The starting design is a 72-residue minibinder, two helices joined by loops and a short strand, set against the molybdopterin synthase sulfur carrier subunit from the Bacteroidota/Chlorobiota group. Every structure and effect described here comes from structure prediction, with no binding measurements behind it.

Target sequence: MITVKVFGRLTDYTIENEFNLTGVKDTDQLLKTLFNKYPMLEGLKFKVSVDRKIINENTALHNGSEVAILPPFSGG

Starting design: DNARRKALEAIAEALDKDVQKALKDLLRDVEEQKKKDGGKKKKPEYPLDSKLWKKFVKADDKYQKVKRRLAQ

The binder's first helix reaches the target's Arg9, Pro71 and Phe73. Its strand and flanking loops form backbone hydrogen bonds with target Arg52, Ile54 and Asn56, while its second helix covers target Phe7 and Leu70 and runs on to Thr11 and Asp12. Each variant makes replacements in the working design, the best binder so far, and is compared with it.

## Variant 1

Q: Binder Pro47 grazes target Arg52 and Lys53, and binder Ser50 grazes Arg52. What do P47D and S50P do?

A: The pair is predicted to be tolerated but is not adopted. Asp47 stays marginal and Pro50 has no consistent contact, so there is probably little to gain or lose.

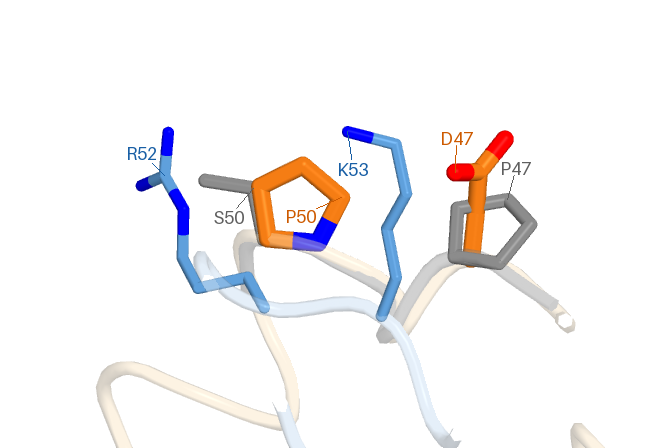
P47D and S50P near target Arg52 and Lys53, with old side chains gray, new ones orange and target residues blue. Each close-up shows one of several predicted models, with close polar atoms joined by dashes; the text counts only contacts that most of the models share.

## Variant 2

Q: Binder Leu23 touches target Pro71, binder Leu27 touches target Lys47, Ile54 and Phe73, and binder Lys40 has no regular partner. What follows from L23F, L27E and K40G?

A: Predicted binding is stronger, and this becomes the working design. Phe23 spans target Leu70, Pro71 and Phe73. Glu27 still touches Phe73 and hydrogen-bonds to target Ser74 and the backbone of Ser74 and Gly75, while binder Lys24 also bonds to Ser74. Gly40 stays clear. Broader hydrophobic cover and a polar hold on the target's tail plausibly help, though the replacements cannot be credited separately.

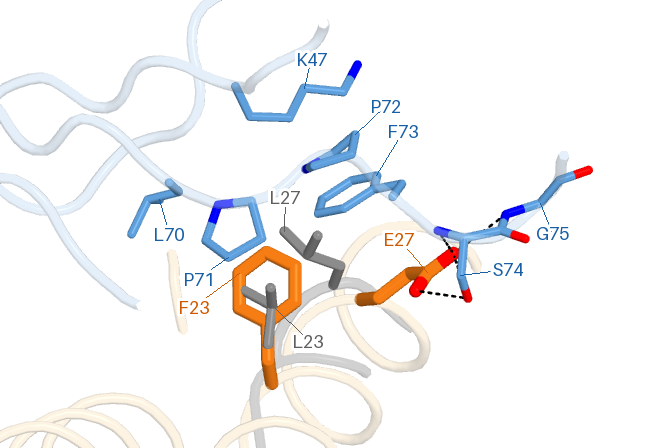
L27E and L23F beside target Lys47 and the stretch from Leu70 to Gly75.

## Variant 3

Q: Binder Glu45 touches target Ile55 and forms a salt bridge with Lys53. Binder Lys67 bonds to target Thr11 and pairs with Asp12, and binder Arg68 skims target Asn17. How do E45D, K67R and R68M fare?

A: Predicted affinity is about level, so the working design stands. Both salt bridges go, but Arg67 bonds to target Thr11 and the Ile15 backbone, and Met68 brushes Ile15. The bridges may be dispensable, or the new bond may compensate.

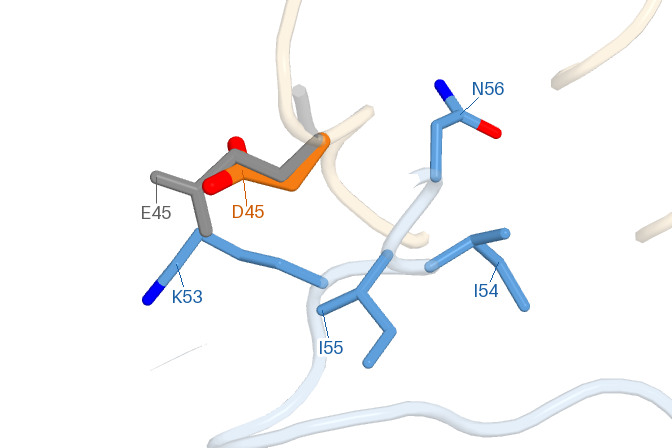
E45D beside target Lys53, Ile54, Ile55 and Asn56.

## Variant 4

Q: Besides Glu45 at target Lys53, consider binder Leu48, against target Arg52 and Ile54, and binder Phe56, against target Phe7 and Leu70. What about E45Q, L48Y and F56L?

A: Predicted affinity falls sharply, and the variant is dropped. Gln45 lacks the salt bridge, Tyr48 reaches additionally to target Ser49 and Leu70, and Leu56 loses Leu70. The binder's bonds to target Ser74 vanish too. Rearranged hydrophobic packing may shift the first helix.

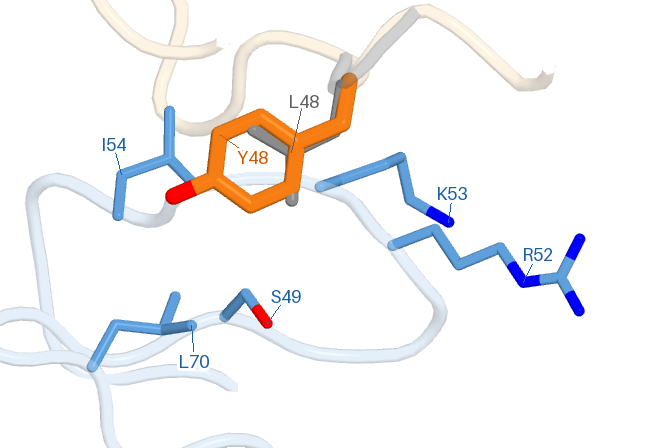
L48Y among target Ser49, Arg52, Lys53, Ile54 and Leu70.

## Variant 5

Q: Binder Glu27 holds the target's tail, Asp60 touches target Phe7 and bonds to the Gly8 backbone, and Tyr63 bonds to target Arg9. What happens with E27Q, D60L and Y63S?

A: The set is predicted to be severely damaging and is discarded. The binder cannot be placed reliably, so new contacts are unknown. Leucine's side chain cannot hydrogen-bond and serine has little reach, but any of the three could be responsible.

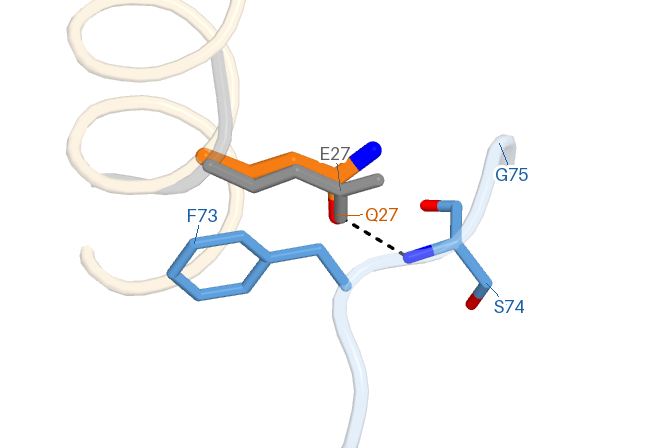
E27Q with target Phe73, Ser74 and Gly75.

## Variant 6

Q: Binder Asp16 and Tyr63 both engage target Arg9, and binder Gln64 bonds to target Gly8 and Thr11. Where do D16Y, Y63P and Q64T lead?

A: They are heavily disfavored by the calculation and go no further. No trustworthy binding arrangement emerges. Proline within a helix breaks backbone hydrogen bonding, making Pro63 a reasonable but unproven suspect.

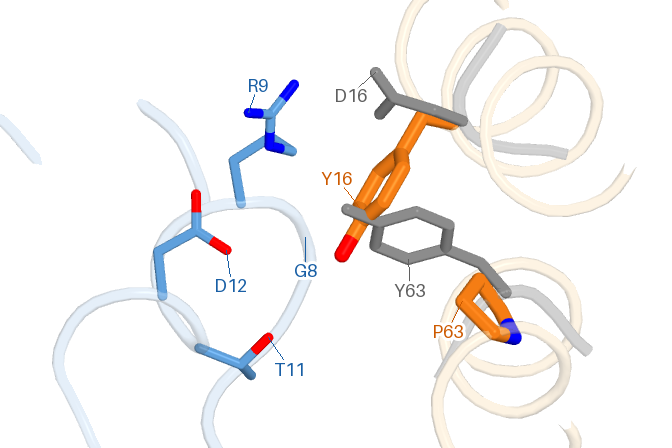
D16Y and Y63P, laid onto the earlier design's pose, near target Gly8, Arg9, Thr11 and Asp12.

## Variant 7

Q: Binder Asp16 forms a salt bridge with target Arg9, as Glu45 does with target Lys53. What if D16H and E45S remove both acids?

A: Predicted binding hardly changes, and the working design stays. His16 hydrogen-bonds to Arg9, while Ser45 touches only target Ile55. Neither charge seems essential, perhaps because water competes for such pairings.

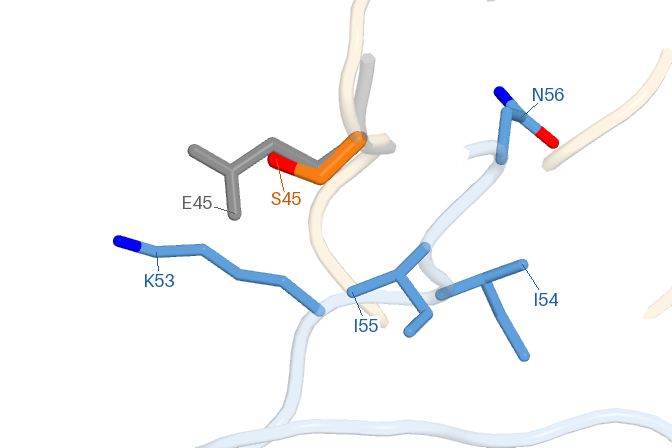
E45S alongside target Lys53 through Asn56.

## Variant 8

Q: Binder Glu27 bonds to target Ser74 and Gly75, and binder Val57 rests on target Phe7. What is the effect of E27D and V57Q?

A: Predicted affinity is lower, so neither is kept. Gln57 still meets Phe7, but Asp27 retains only target Phe73, and binder Lys24 releases Ser74. Aspartate, one carbon shorter, probably cannot reach the tail's bonding groups, and polar glutamine may suit Phe7 less well.

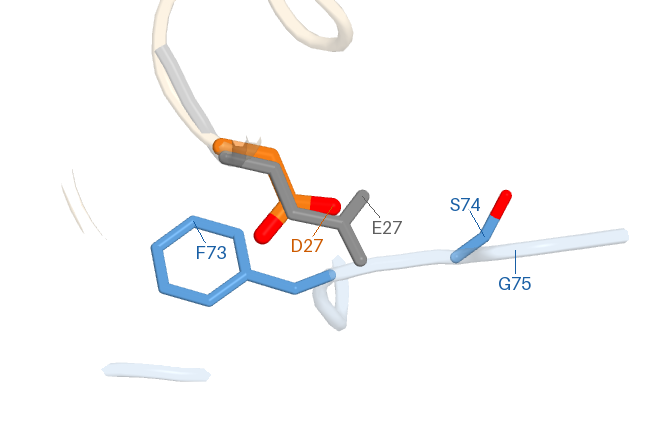
E27D facing target Phe73, Ser74 and Gly75.

## Variant 9

Q: Binder Glu27 grips the target's tail, Pro47 lightly meets target Arg52 and Lys53, and Lys67 engages target Thr11 and Asp12. How do E27M, P47A and K67A compare?

A: Predicted binding is weaker, and the variant is set aside. Met27 touches target Lys47, Ile54 and Phe73, as the original leucine does, without bonding to the tail. Ala47 remains peripheral and Ala67 loses its partners. Missing polar contacts at either 27 or 67 could explain the decline.

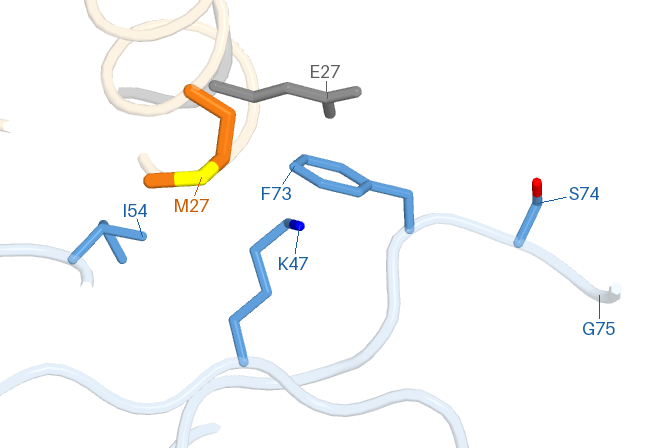
E27M among target Lys47, Ile54, Phe73, Ser74 and Gly75.

## Variant 10

Q: Binder Phe23 covers target Leu70, Pro71 and Phe73, while binder Leu48 lies against target Arg52 and Ile54 and shares a backbone bond with Arg52. What comes of F23Y and L48E?

A: Predicted affinity drops steeply, and the pair is rejected. Tyr23 keeps the ring's contacts and adds a bond to the Pro71 backbone. However, Glu48 disengages, and the backbone bonds from binder Lys43 and Pro44 to target Asn56 disappear. A charge at a hydrophobic position likely unsettles the strand pairing, though tyrosine may contribute.

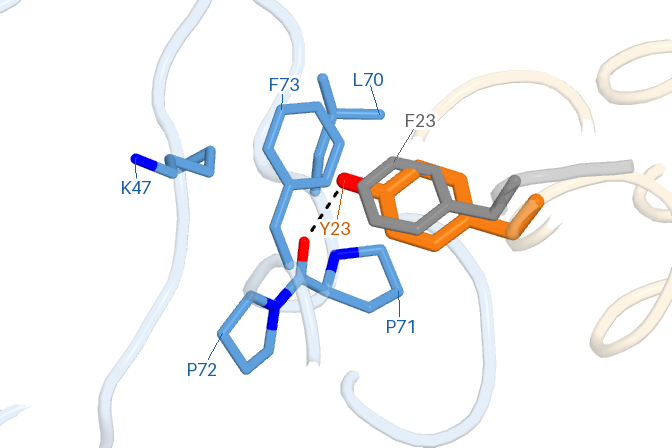
F23Y near target Lys47, Leu70, Pro71, Pro72 and Phe73.

## Variant 11

Q: Binder Glu45 contacts target Lys53 and Ile55, with binder Pro47 at the fringe of Arg52 and Lys53. What does E45S do together with P47D?

A: The calculation finds little difference, leaving the working design in place. Ser45 keeps Ile55, and Asp47 forms no salt bridge despite its basic neighbours. Nearby opposite charges evidently need not pair.

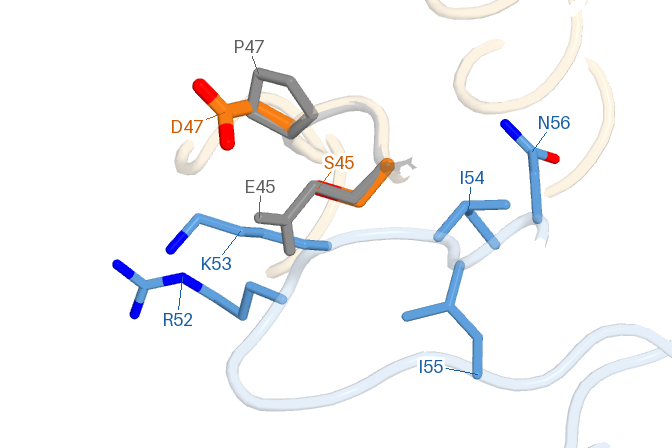
E45S and P47D along target Arg52 through Asn56.

## Variant 12

Q: Binder Glu45 pairs with target Lys53, and in the working design binder Ser50 hydrogen-bonds to target Arg52. What about E45S with S50P?

A: The combination is predicted to be advantageous and becomes the working design. Ser45 touches only target Ile55, Pro50 makes no lasting contact, and binder Gln64 gains a bond to target Asn17. These contacts do not readily explain the gain. Proline may steady the start of the second helix, but each replacement also appears in variants showing no improvement.

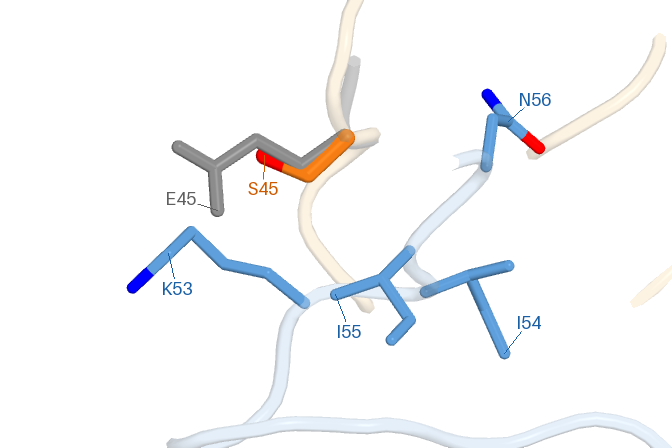
E45S opposite target Lys53, Ile54, Ile55 and Asn56.

## Variant 13

Q: Binder Glu27 bonds to target Ser74 and Gly75, whereas binder Glu31 has no regular partner. How do E27D and E31A turn out?

A: Predicted binding is much weaker, so both are left behind. Asp27 abandons the tail for a salt bridge with target Lys47, and Ala31 stays uninvolved. Binder Lys24 and Val30 lose target Ser74 and Phe73, respectively. As in variant 8, length seems to matter as well as charge.

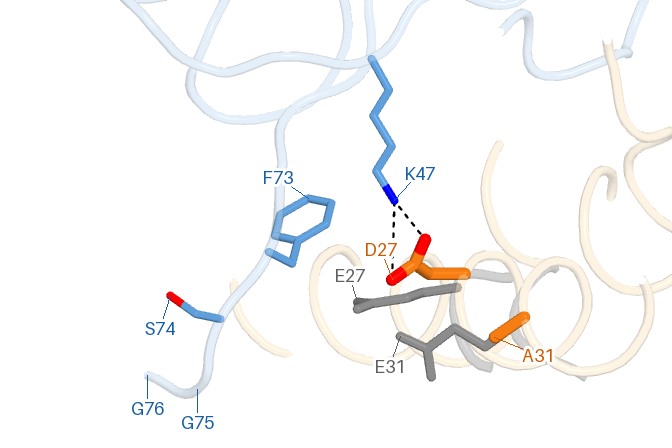
E27D and E31A with target Lys47 and Phe73 through Gly76.

## Variant 14

Q: Binder Leu48 meets target Arg52 and Ile54, Asp60 meets target Phe7 and Gly8, and Lys67 meets target Thr11 and Asp12. What do L48V, D60E and K67F bring?

A: The calculation strongly disfavors them, and none is retained. The modelled placement is too uncertain to read contacts from. A shorter hydrophobic residue, a longer acid and the loss of a positive charge disturb three sites at once, leaving the cause open.

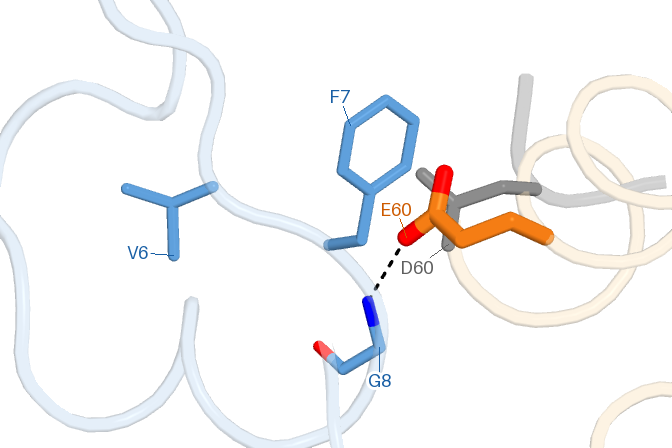
D60E beside target Val6, Phe7 and Gly8.

## Variant 15

Q: Binder Phe23 lies across target Leu70, Pro71 and Phe73, and binder Ser45 touches target Ile55. What results from F23M and S45V?

A: Predicted affinity is far lower, and the working design holds. Met23 touches the same three residues and Val45 adds target Lys53, while binder Lys24 loses target Ser74. The contacts scarcely account for so large a fall, though flexible methionine may fit less snugly than a flat ring.

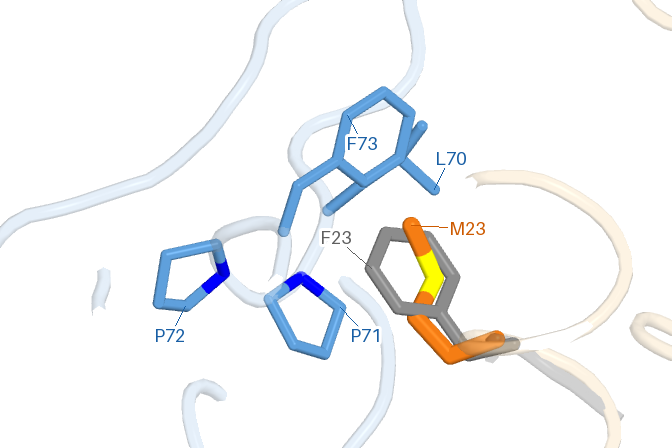
F23M against target Leu70, Pro71, Pro72 and Phe73.

## Variant 16

Q: Binder Asp16 pairs with target Arg9, while binder Gln20 and Arg68 have no consistent contacts. What changes with D16H, Q20M and R68K?

A: These are predicted to be tolerated, without displacing the working design. His16 bonds to Arg9, and binder Glu13 takes up a salt bridge with it. Met20 reaches target Pro71 and Lys68 brushes target Asn17, which binder Gln64 releases. Gains and losses may cancel.

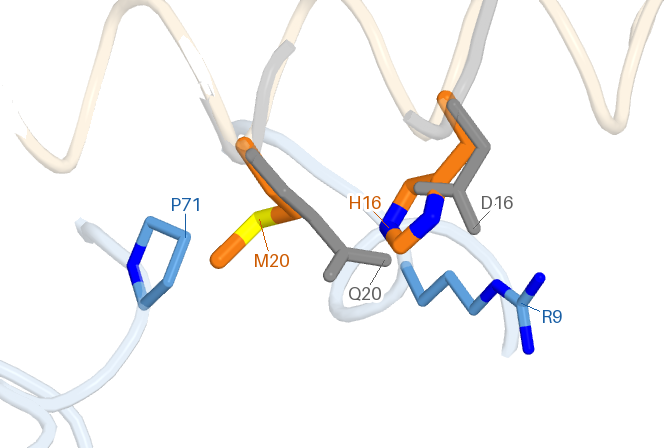
D16H and Q20M with target Arg9 and Pro71.

## Variant 17

Q: Binder Ser45 touches target Ile55, and binder Lys58 makes no sustained contact. What do S45V and K58A do?

A: Predicted affinity falls, and the pair is not taken up. Val45 adds target Lys53, Ala58 stays clear, and binder Lys24 again loses target Ser74. Valine is shared with variant 15, which casts suspicion on it, although the contacts offer no clear mechanism.

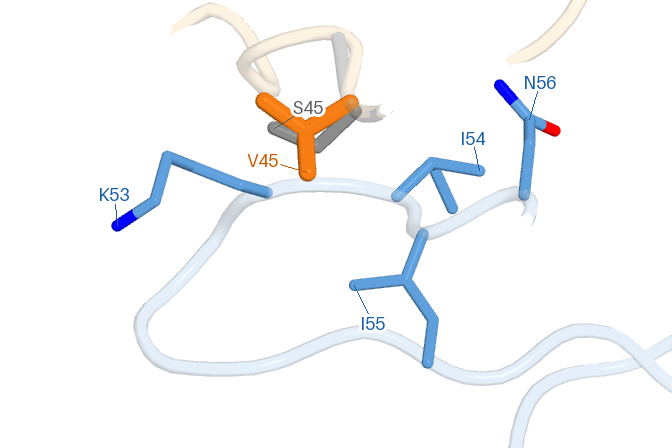
S45V next to target Lys53 through Asn56.

## Variant 18

Q: Binder Asp16 pairs with target Arg9, and binder Gln20 and Lys65 lack regular partners. How do D16H, Q20M and K65A fare?

A: Predicted binding is essentially unchanged, so the working design remains. His16 touches Arg9 without a hydrogen bond, Met20 meets target Pro71, and Ala65 stays away. The salt bridge from position 16 again appears optional.

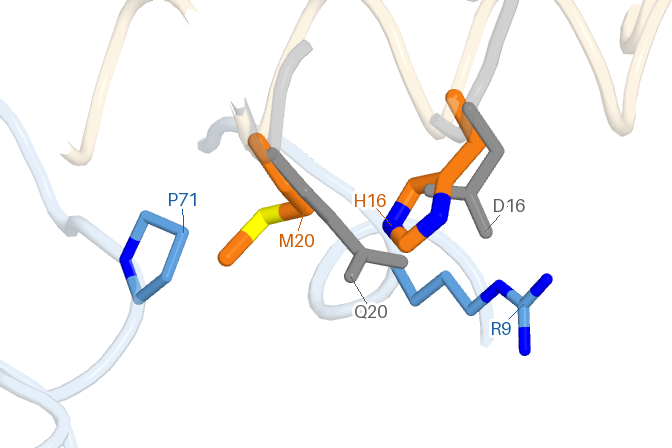
D16H and Q20M near target Arg9 and Pro71.

## What the target wants

The best design overall is variant 12, which carries L23F, L27E, K40G, E45S and S50P. It has a confidently modelled interface and stronger predicted binding than the starting design.

Final design: DNARRKALEAIAEALDKDVQKAFKDLERDVEEQKKKDGGGKKKPSYPLDPKLWKKFVKADDKYQKVKRRLAQ

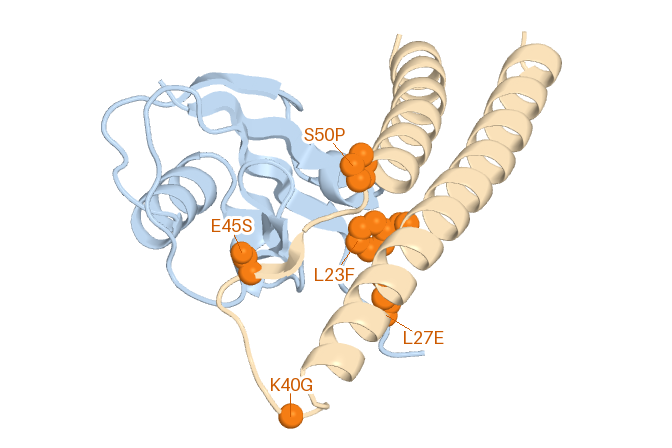
The whole final complex, with the target pale blue, the binder pale orange and side chains that differ from the start as orange spheres.

At the target's tail, the predictions favor binder Phe23 over Leu70, Pro71 and Phe73, with Glu27 bonding to Ser74 and Gly75, supported by Lys24 and Val30. Every variant that shortens or neutralizes Glu27 fares worse, always alongside other replacements.

Along the target's strand edge, they favor intact backbone pairing and a medium-sized hydrophobic Leu48, with Ser45 and Pro50 in combination. Binder Trp53, Phe56 and Val57 supply hydrophobic cover for target Phe7, while Asp60, Tyr63, Gln64 and Lys67 offer polar partners from target Gly8 to Asp12. Trp53 is never varied, and the others change only in groups, so their individual worth is uncertain.

The calculation is forgiving of histidine at binder position 16, methionine at 20 and aspartate at 47. It suggests avoiding tyrosine, glutamate or valine at 48, tyrosine or methionine at 23, valine at 45, and proline in the body of the second helix. Added contacts alone do not reliably raise predicted affinity, and the favored designs hold the tail, the strand edge and the Phe7 patch together.